# Nanobody variants against an Amycolatopsis anti-anti-sigma factor

Target, the anti-anti-sigma factor from Amycolatopsis: MGVSFEPERLEIVRLETSSGIVALALTGELDAGTTPKLASALVRALDEVPEVLVLDLSRLSFISVAGARSIRLTHDAAGATRLRIVTGGSRAADVLLHRTGFAAVLDCYPTRAAALSAGSRTSFLSQAKANWNN

Starting nanobody, numbered sequentially along its chain: EVQLAESGGGLVEPGGSLRLSCAASGRISNILFQGWGRQAPGKQRELVATINTKSKTAYVDSVKGRFTISRDNAKNTVYLQMNSLKPEDTAVYYCNAVEVLPGDYFRVSWGQGTQVTVSS

Folding the sequences together gives this model.
Amino acid sequence: MGVSFEPERLEIVRLETSSGIVALALTGELDAGTTPKLASALVRALDEVPEVLVLDLSRLSFISVAGARSIRLTHDAAGATRLRIVTGGSRAADVLLHRTGFAAVLDCYPTRAAALSAGSRTSFLSQAKANWNN
Amino acid sequence: EVQLAESGGGLVEPGGSLRLSCAASGRISNILFQGWGRQAPGKQRELVATINTKSKTAYVDSVKGRFTISRDNAKNTVYLQMNSLKPEDTAVYYCNAVEVLPGDYFRVSWGQGTQVTVSS
């Protein structure tokens, strides 16, 4: 399945998803030179004010510290939109996000399916914990 | 670059209401989104409400129907109207502003925070 991917070093594809979910799949390299393309896509996605935004990094072959920082800052910028990051399938993304400590803050999932099926699970767990601790 | 000043926090009984304000100043022309987050002791920060430049809004499930974010463009001020307050709403509330800048795709600015305490 060949892709005529000249001169695109980063491809961003919006996936077909349920209402309230925006999912973007990234393929290629995320670095200082390609981050503007991600930023443009994120602005458009977040401007829809979805309940959930999934960033699927599973096909990234490379990610720089600048790229990882951009994703980390998206977590803070997402507001009420829940940001979910798929890292399984990309050793580069997994390793770098752990080395920077960002994996401890980001809501990371091993697969796209897990990220899409999480639904209200995080909200349920937070609510259950609050009830238990009080 | 962007300066945020919150006001309106305080003590309130369960079921009561508070209105938080966040005035933005400085270099505000690159702001794309504004919002409110909160952090209770021992908890991760939770972003609770977002408003874009076209006044589209989003809320986390725990505050839907109770909290309303709005903006006054003439005053560069964002509000959070909090109704039907519950003890679990107790937290420090921070407003934020999100800019897009060259070389760093988002810059998030936070206010100093304002304490909201809902007594049980």

All structures and outcomes here are computed predictions, and none has been tested by experiment.

## CDR2 and CDR3 against the target's loops and helices

Q: The starting nanobody is the first reference. How does T50F, in CDR2, compare with it?

A: It ranks worse and is dropped. Binder T50 hydrogen-bonds to the backbone of A80 in a target loop, whereas the mutant cannot be placed reliably on the target. Phenylalanine has no hydroxyl to make that bond, and its ring may be too large for the space.

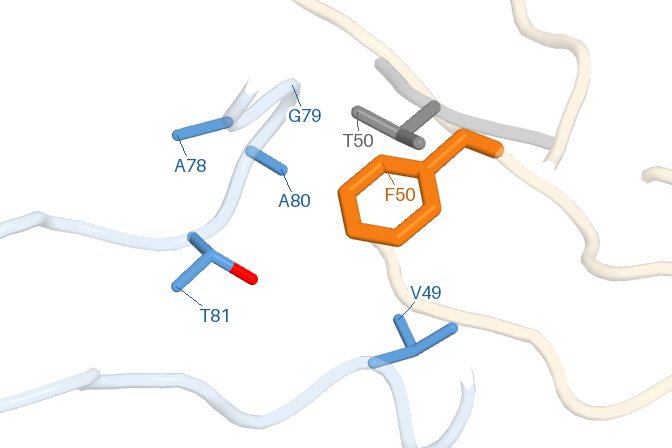
T50F near target V49, G79, A80 and T81, with the old side chain in gray, the new one in orange and target residues in blue. Dashes in these pictures mark polar contacts in a single prediction; a bond that most other predictions lack is treated as absent in the text.

Q: What happens with K56M/F106I, which changes both CDR2 and CDR3?

A: The pair scores below the reference. Binder K56 originally rests against target V49, and binder F106 against V43, T74 and A77 on the target's helices. The mutant's binding mode is uncertain. Both a charge and an aromatic ring are removed, and this step cannot separate their effects.

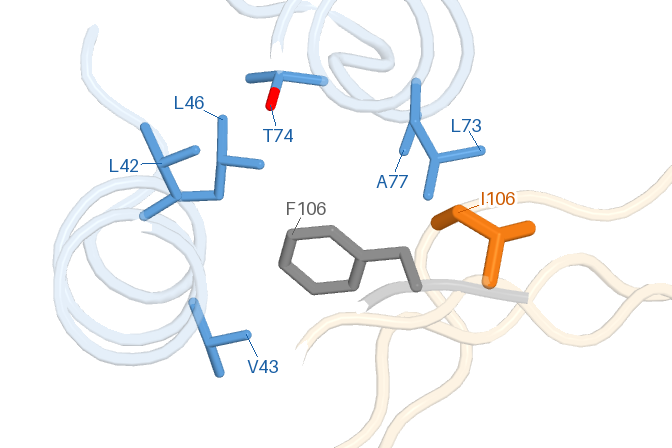
F106I among target L42, V43, L46, T74 and A77.

Q: How does V108R, in CDR3, fare?

A: It ranks about level with the reference, so valine stays. Binder V108 only grazes target D76 and A77, while the longer arginine hydrogen-bonds to the D76 backbone. The nanobody shifts, bringing its D104 against target P36 and its Y105 against target L73. Added contacts need not make a better design.

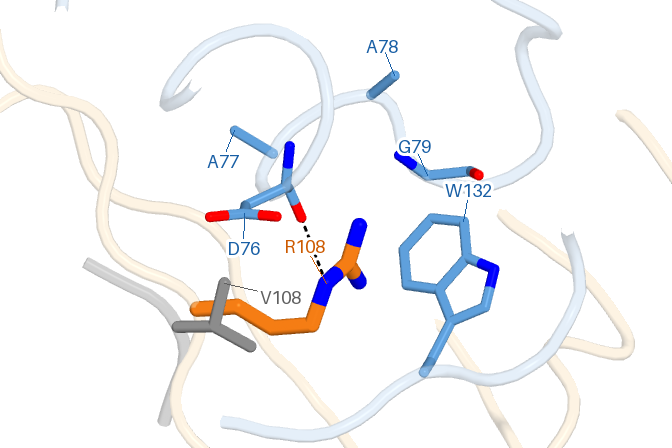
V108R near target D76, A77 and W132, with the old binder laid onto the new pose.

Q: What does F106I do by itself?

A: It is computed to be unfavorable and is not kept. The binder's ring contacts target V43, T74 and A77, and with isoleucine no dependable complex is predicted. A smaller, branched side chain probably covers this surface less well. The mutation could account for the K56M/F106I result, leaving the effect of K56M unknown.

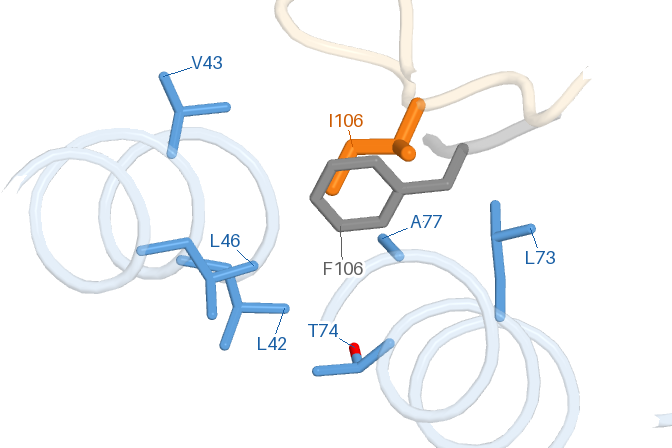
F106I beside target V43, L46, L73, T74 and A77.

Q: Where does K56I/Y105H rank?

A: Lower than the reference, which stays unchanged. Before mutation, binder K56 lies against target V49 and binder Y105 against target T35 and A39. Afterward, the nanobody's position is unclear. Isoleucine lacks lysine's reach and charge, and histidine offers a smaller ring than tyrosine, but neither mutation can be singled out.

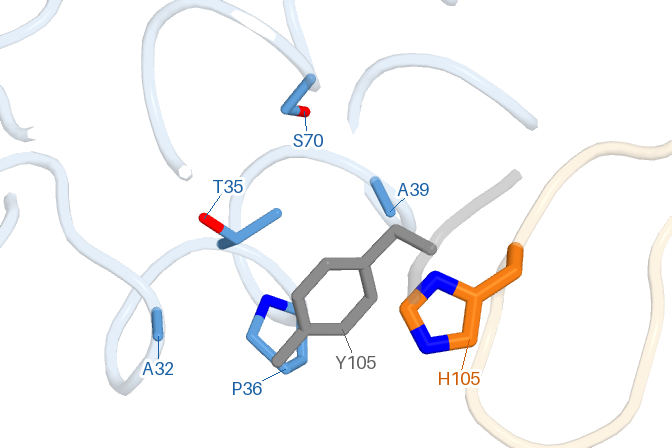
Y105H near target T35, P36 and A39.

## Around target D47 to E51, and the middle of CDR3

Q: What is the effect of K54R/A58V, both in CDR2?

A: This variant ranks far higher and becomes the reference. Binder K54 hardly reaches target D47, but arginine forms a salt bridge with it. Binder A58 only brushes target V49 and A80, whereas valine fits against both and against target E51. The pose shifts, and binder N52 loses its hydrogen bond to the target D47 side chain. Better charge pairing and fuller packing plausibly outweigh that loss, although each mutation's share is unknown.

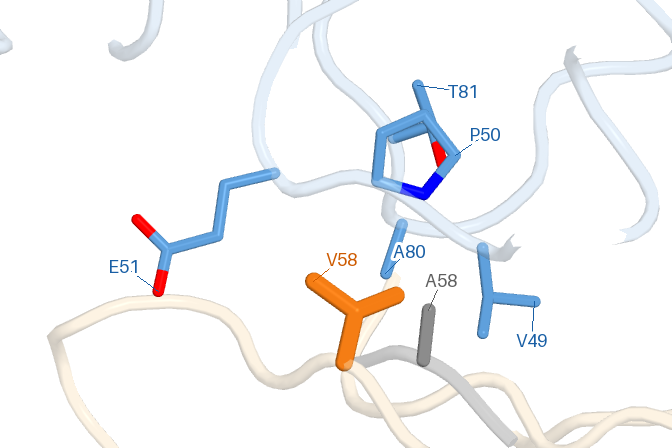
A58V beside target V49, P50, E51 and A80.

Q: How does N52F, in the same loop, compare with this reference?

A: It scores far below it and is discarded. Binder N52 still hydrogen-bonds to the backbone of target D47 and touches target V49. The mutant has no trustworthy placement. A phenyl ring cannot supply that bond and may crowd the target's main chain.

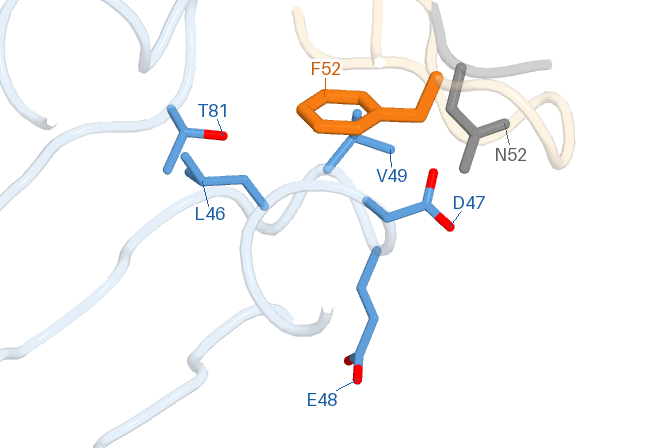
N52F near target D47, E48 and V49, with the variant laid onto the earlier design's pose.

Q: What follows from Y105I, in CDR3?

A: The design ranks better, and the mutation is carried forward. In the current pose, neither tyrosine nor isoleucine at binder position 105 keeps a consistent contact with the target. Elsewhere, target V49 gains a contact with binder T50 and loses one with binder K56. These contacts do not explain the improvement.

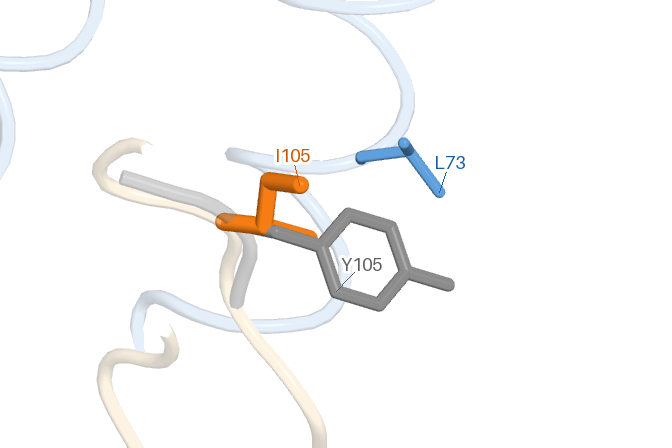
Y105I shown with target L73.

## The helical surface and its acidic edge

Q: How does T57P/F106L, spanning CDR2 and CDR3, score?

A: Far below the reference, so neither mutation is kept. Binder F106 now nestles among target L42, V43, L46 and A77, of which leucine retains only A77. Binder T57 lightly touches target V49, while proline makes no lasting contact. Lost hydrophobic packing is a likely cause, but proline also restricts the backbone and could contribute.

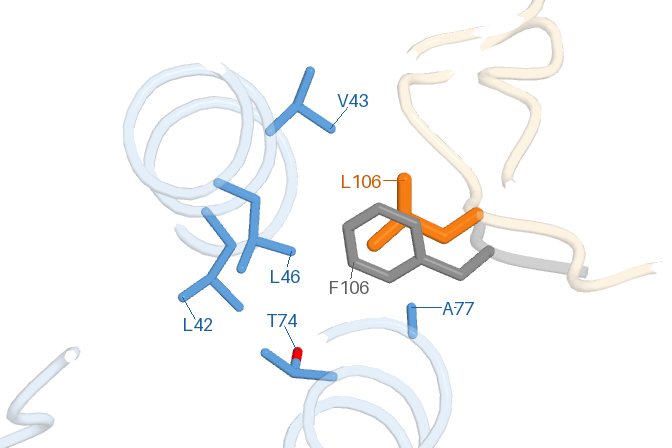
F106L among target L42, V43, L46 and A77.

Q: What about F106Y, which adds a hydroxyl to the ring?

A: It is computed to be strongly unfavorable, and phenylalanine stays. The reference ring contacts nonpolar target residues L42, V43, L46 and A77, and the tyrosine variant yields no reliable complex. Its hydroxyl may lack room or a hydrogen-bond partner. Together with F106I, this suggests that both shape and nonpolar character matter here.

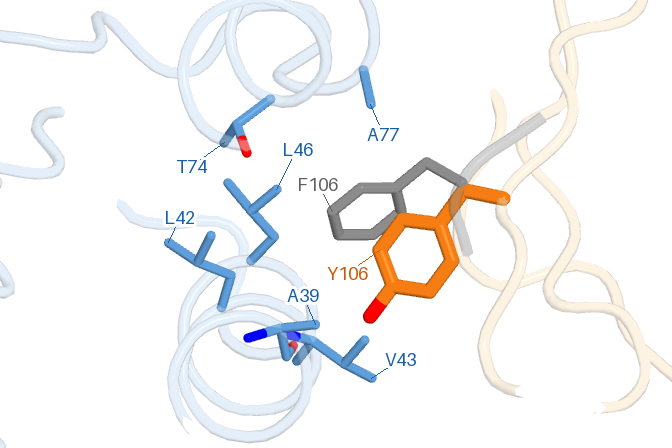
F106Y near target L42, V43, L46 and T74, with the variant laid onto the earlier design's pose.

Q: What does K56F do in CDR2?

A: The variant is predicted to bind much more weakly and is set aside. In the reference, binder K56 hydrogen-bonds to the backbone of target E48. With phenylalanine, the docking is uncertain. A rigid ring probably cannot stand in for a flexible chain ending in a hydrogen-bond donor.

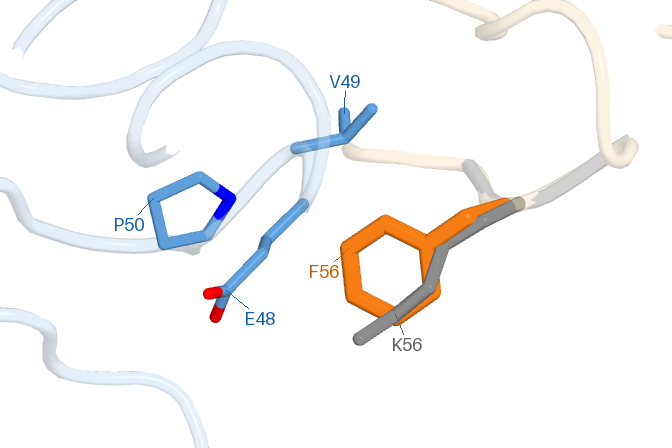
K56F beside target E48, V49 and P50, with the variant laid onto the earlier design's pose.

Q: Where does R54Y, also in CDR2, place the design?

A: It ranks far worse, so arginine remains. Binder R54 makes both a salt bridge with target D47 and a hydrogen bond to its backbone. The mutant cannot be positioned with confidence. Neutral tyrosine cannot form the salt bridge, which suggests that charge pairing matters at this acidic edge.

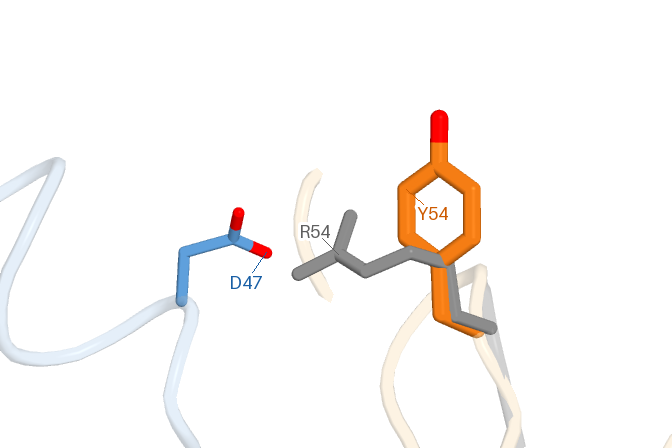
R54Y next to target D47, with the variant laid onto the earlier design's pose.

## CDR1 and the end of CDR2

Q: How does L32I, a swap between isomers in CDR1, fare?

A: It scores below the reference and is not retained. Binder L32 leans on target D47, while isoleucine has no stable target contact. Binder F33 also loses touch with target A78, although binder V108 gains contact with target D76. Branching closer to the backbone may keep isoleucine from reaching the surface as leucine does.

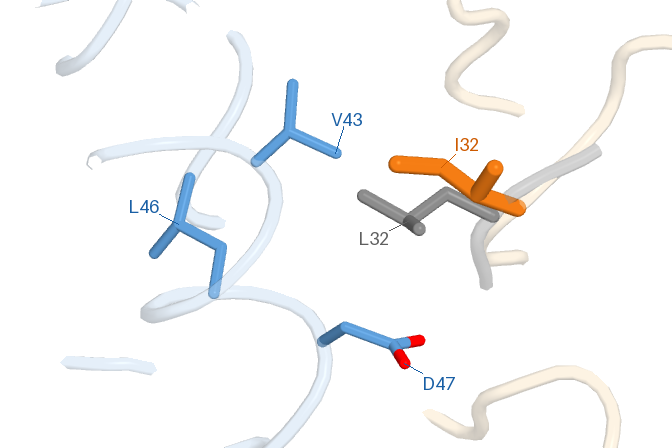
L32I near target V43, L46 and D47.

Q: What is the outcome of F33L, at the neighboring position?

A: It is computed to be favorable and gives the new reference. Binder F33 contacts target L46 and A78, and leucine keeps only L46. New packing appears between binder L32 and target V43, binder K56 and target V49, and binder V60 and target A80. Binder R54 loses its hydrogen bond to the target D47 backbone but keeps the salt bridge. The smaller side chain may let the surrounding interface settle more closely.

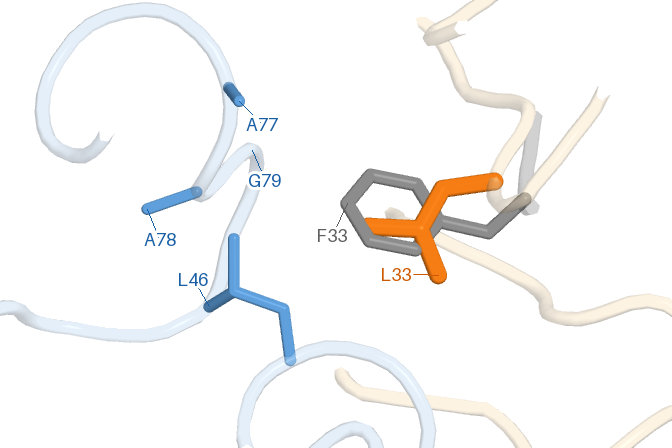
F33L beside target L46, A77, A78 and G79.

Q: How does Y59S, in CDR2, compare?

A: Its ranking is essentially unchanged, and the reference keeps tyrosine. Either side chain at binder position 59 makes only glancing contact with target A80, so the large ring appears to contribute little to the interface.

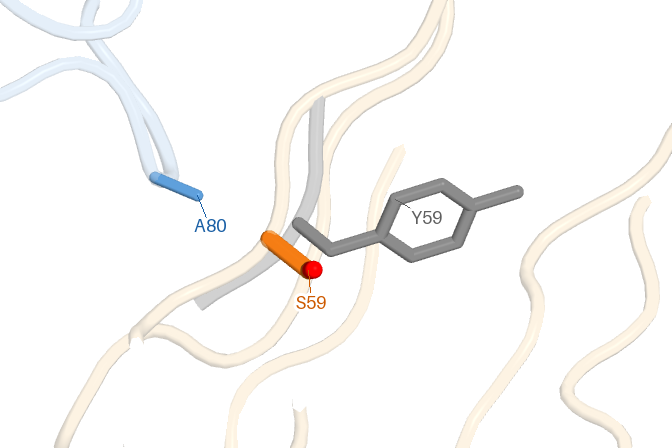
Y59S shown with target A80.

## What this target wants from a binder

The best design of the series carries F33L/K54R/A58V/Y105I. It ranks far above the starting nanobody, and its interface is predicted with confidence.

Its sequence: EVQLAESGGGLVEPGGSLRLSCAASGRISNILLQGWGRQAPGKQRELVATINTRSKTVYVDSVKGRFTISRDNAKNTVYLQMNSLKPEDTAVYYCNAVEVLPGDIFRVSWGQGTQVTVSS

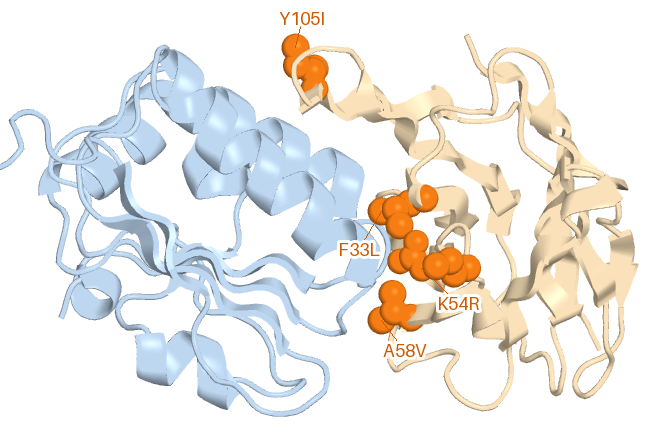
The whole final complex, with the target in pale blue, the binder in pale orange and the side chains that differ from the start as orange spheres.

On the target's helices, the predictions favor closely fitted nonpolar side chains. Binder F106 is central, lying against target L42, V43, L46, T74 and A77. Beside it, leucine is preferred to isoleucine at binder position 32, against target V43 and D47, and to phenylalanine at position 33, against target L46.

Along target D47 to E51 and the loop around target A80, they favor polar groups supported by compact packing. Binder T50, N52 and K56 hydrogen-bond to the target's backbone. Binder R54 pairs with target D47, and framework K64, never varied here, pairs with target E51. Binder V58 fills the space by target V49 and A80, though its benefit is seen only together with R54.

The predictions disfavor aromatic replacements for the polar binder residues at 50, 52, 54 and 56, as well as isoleucine or tyrosine at 106. Leucine at 106 and proline at 57 are disfavored as a pair. There is more latitude elsewhere on the binder: serine at 59 and arginine at 108 are about neutral, and isoleucine is favored over tyrosine at 105 without any steady contact of its own.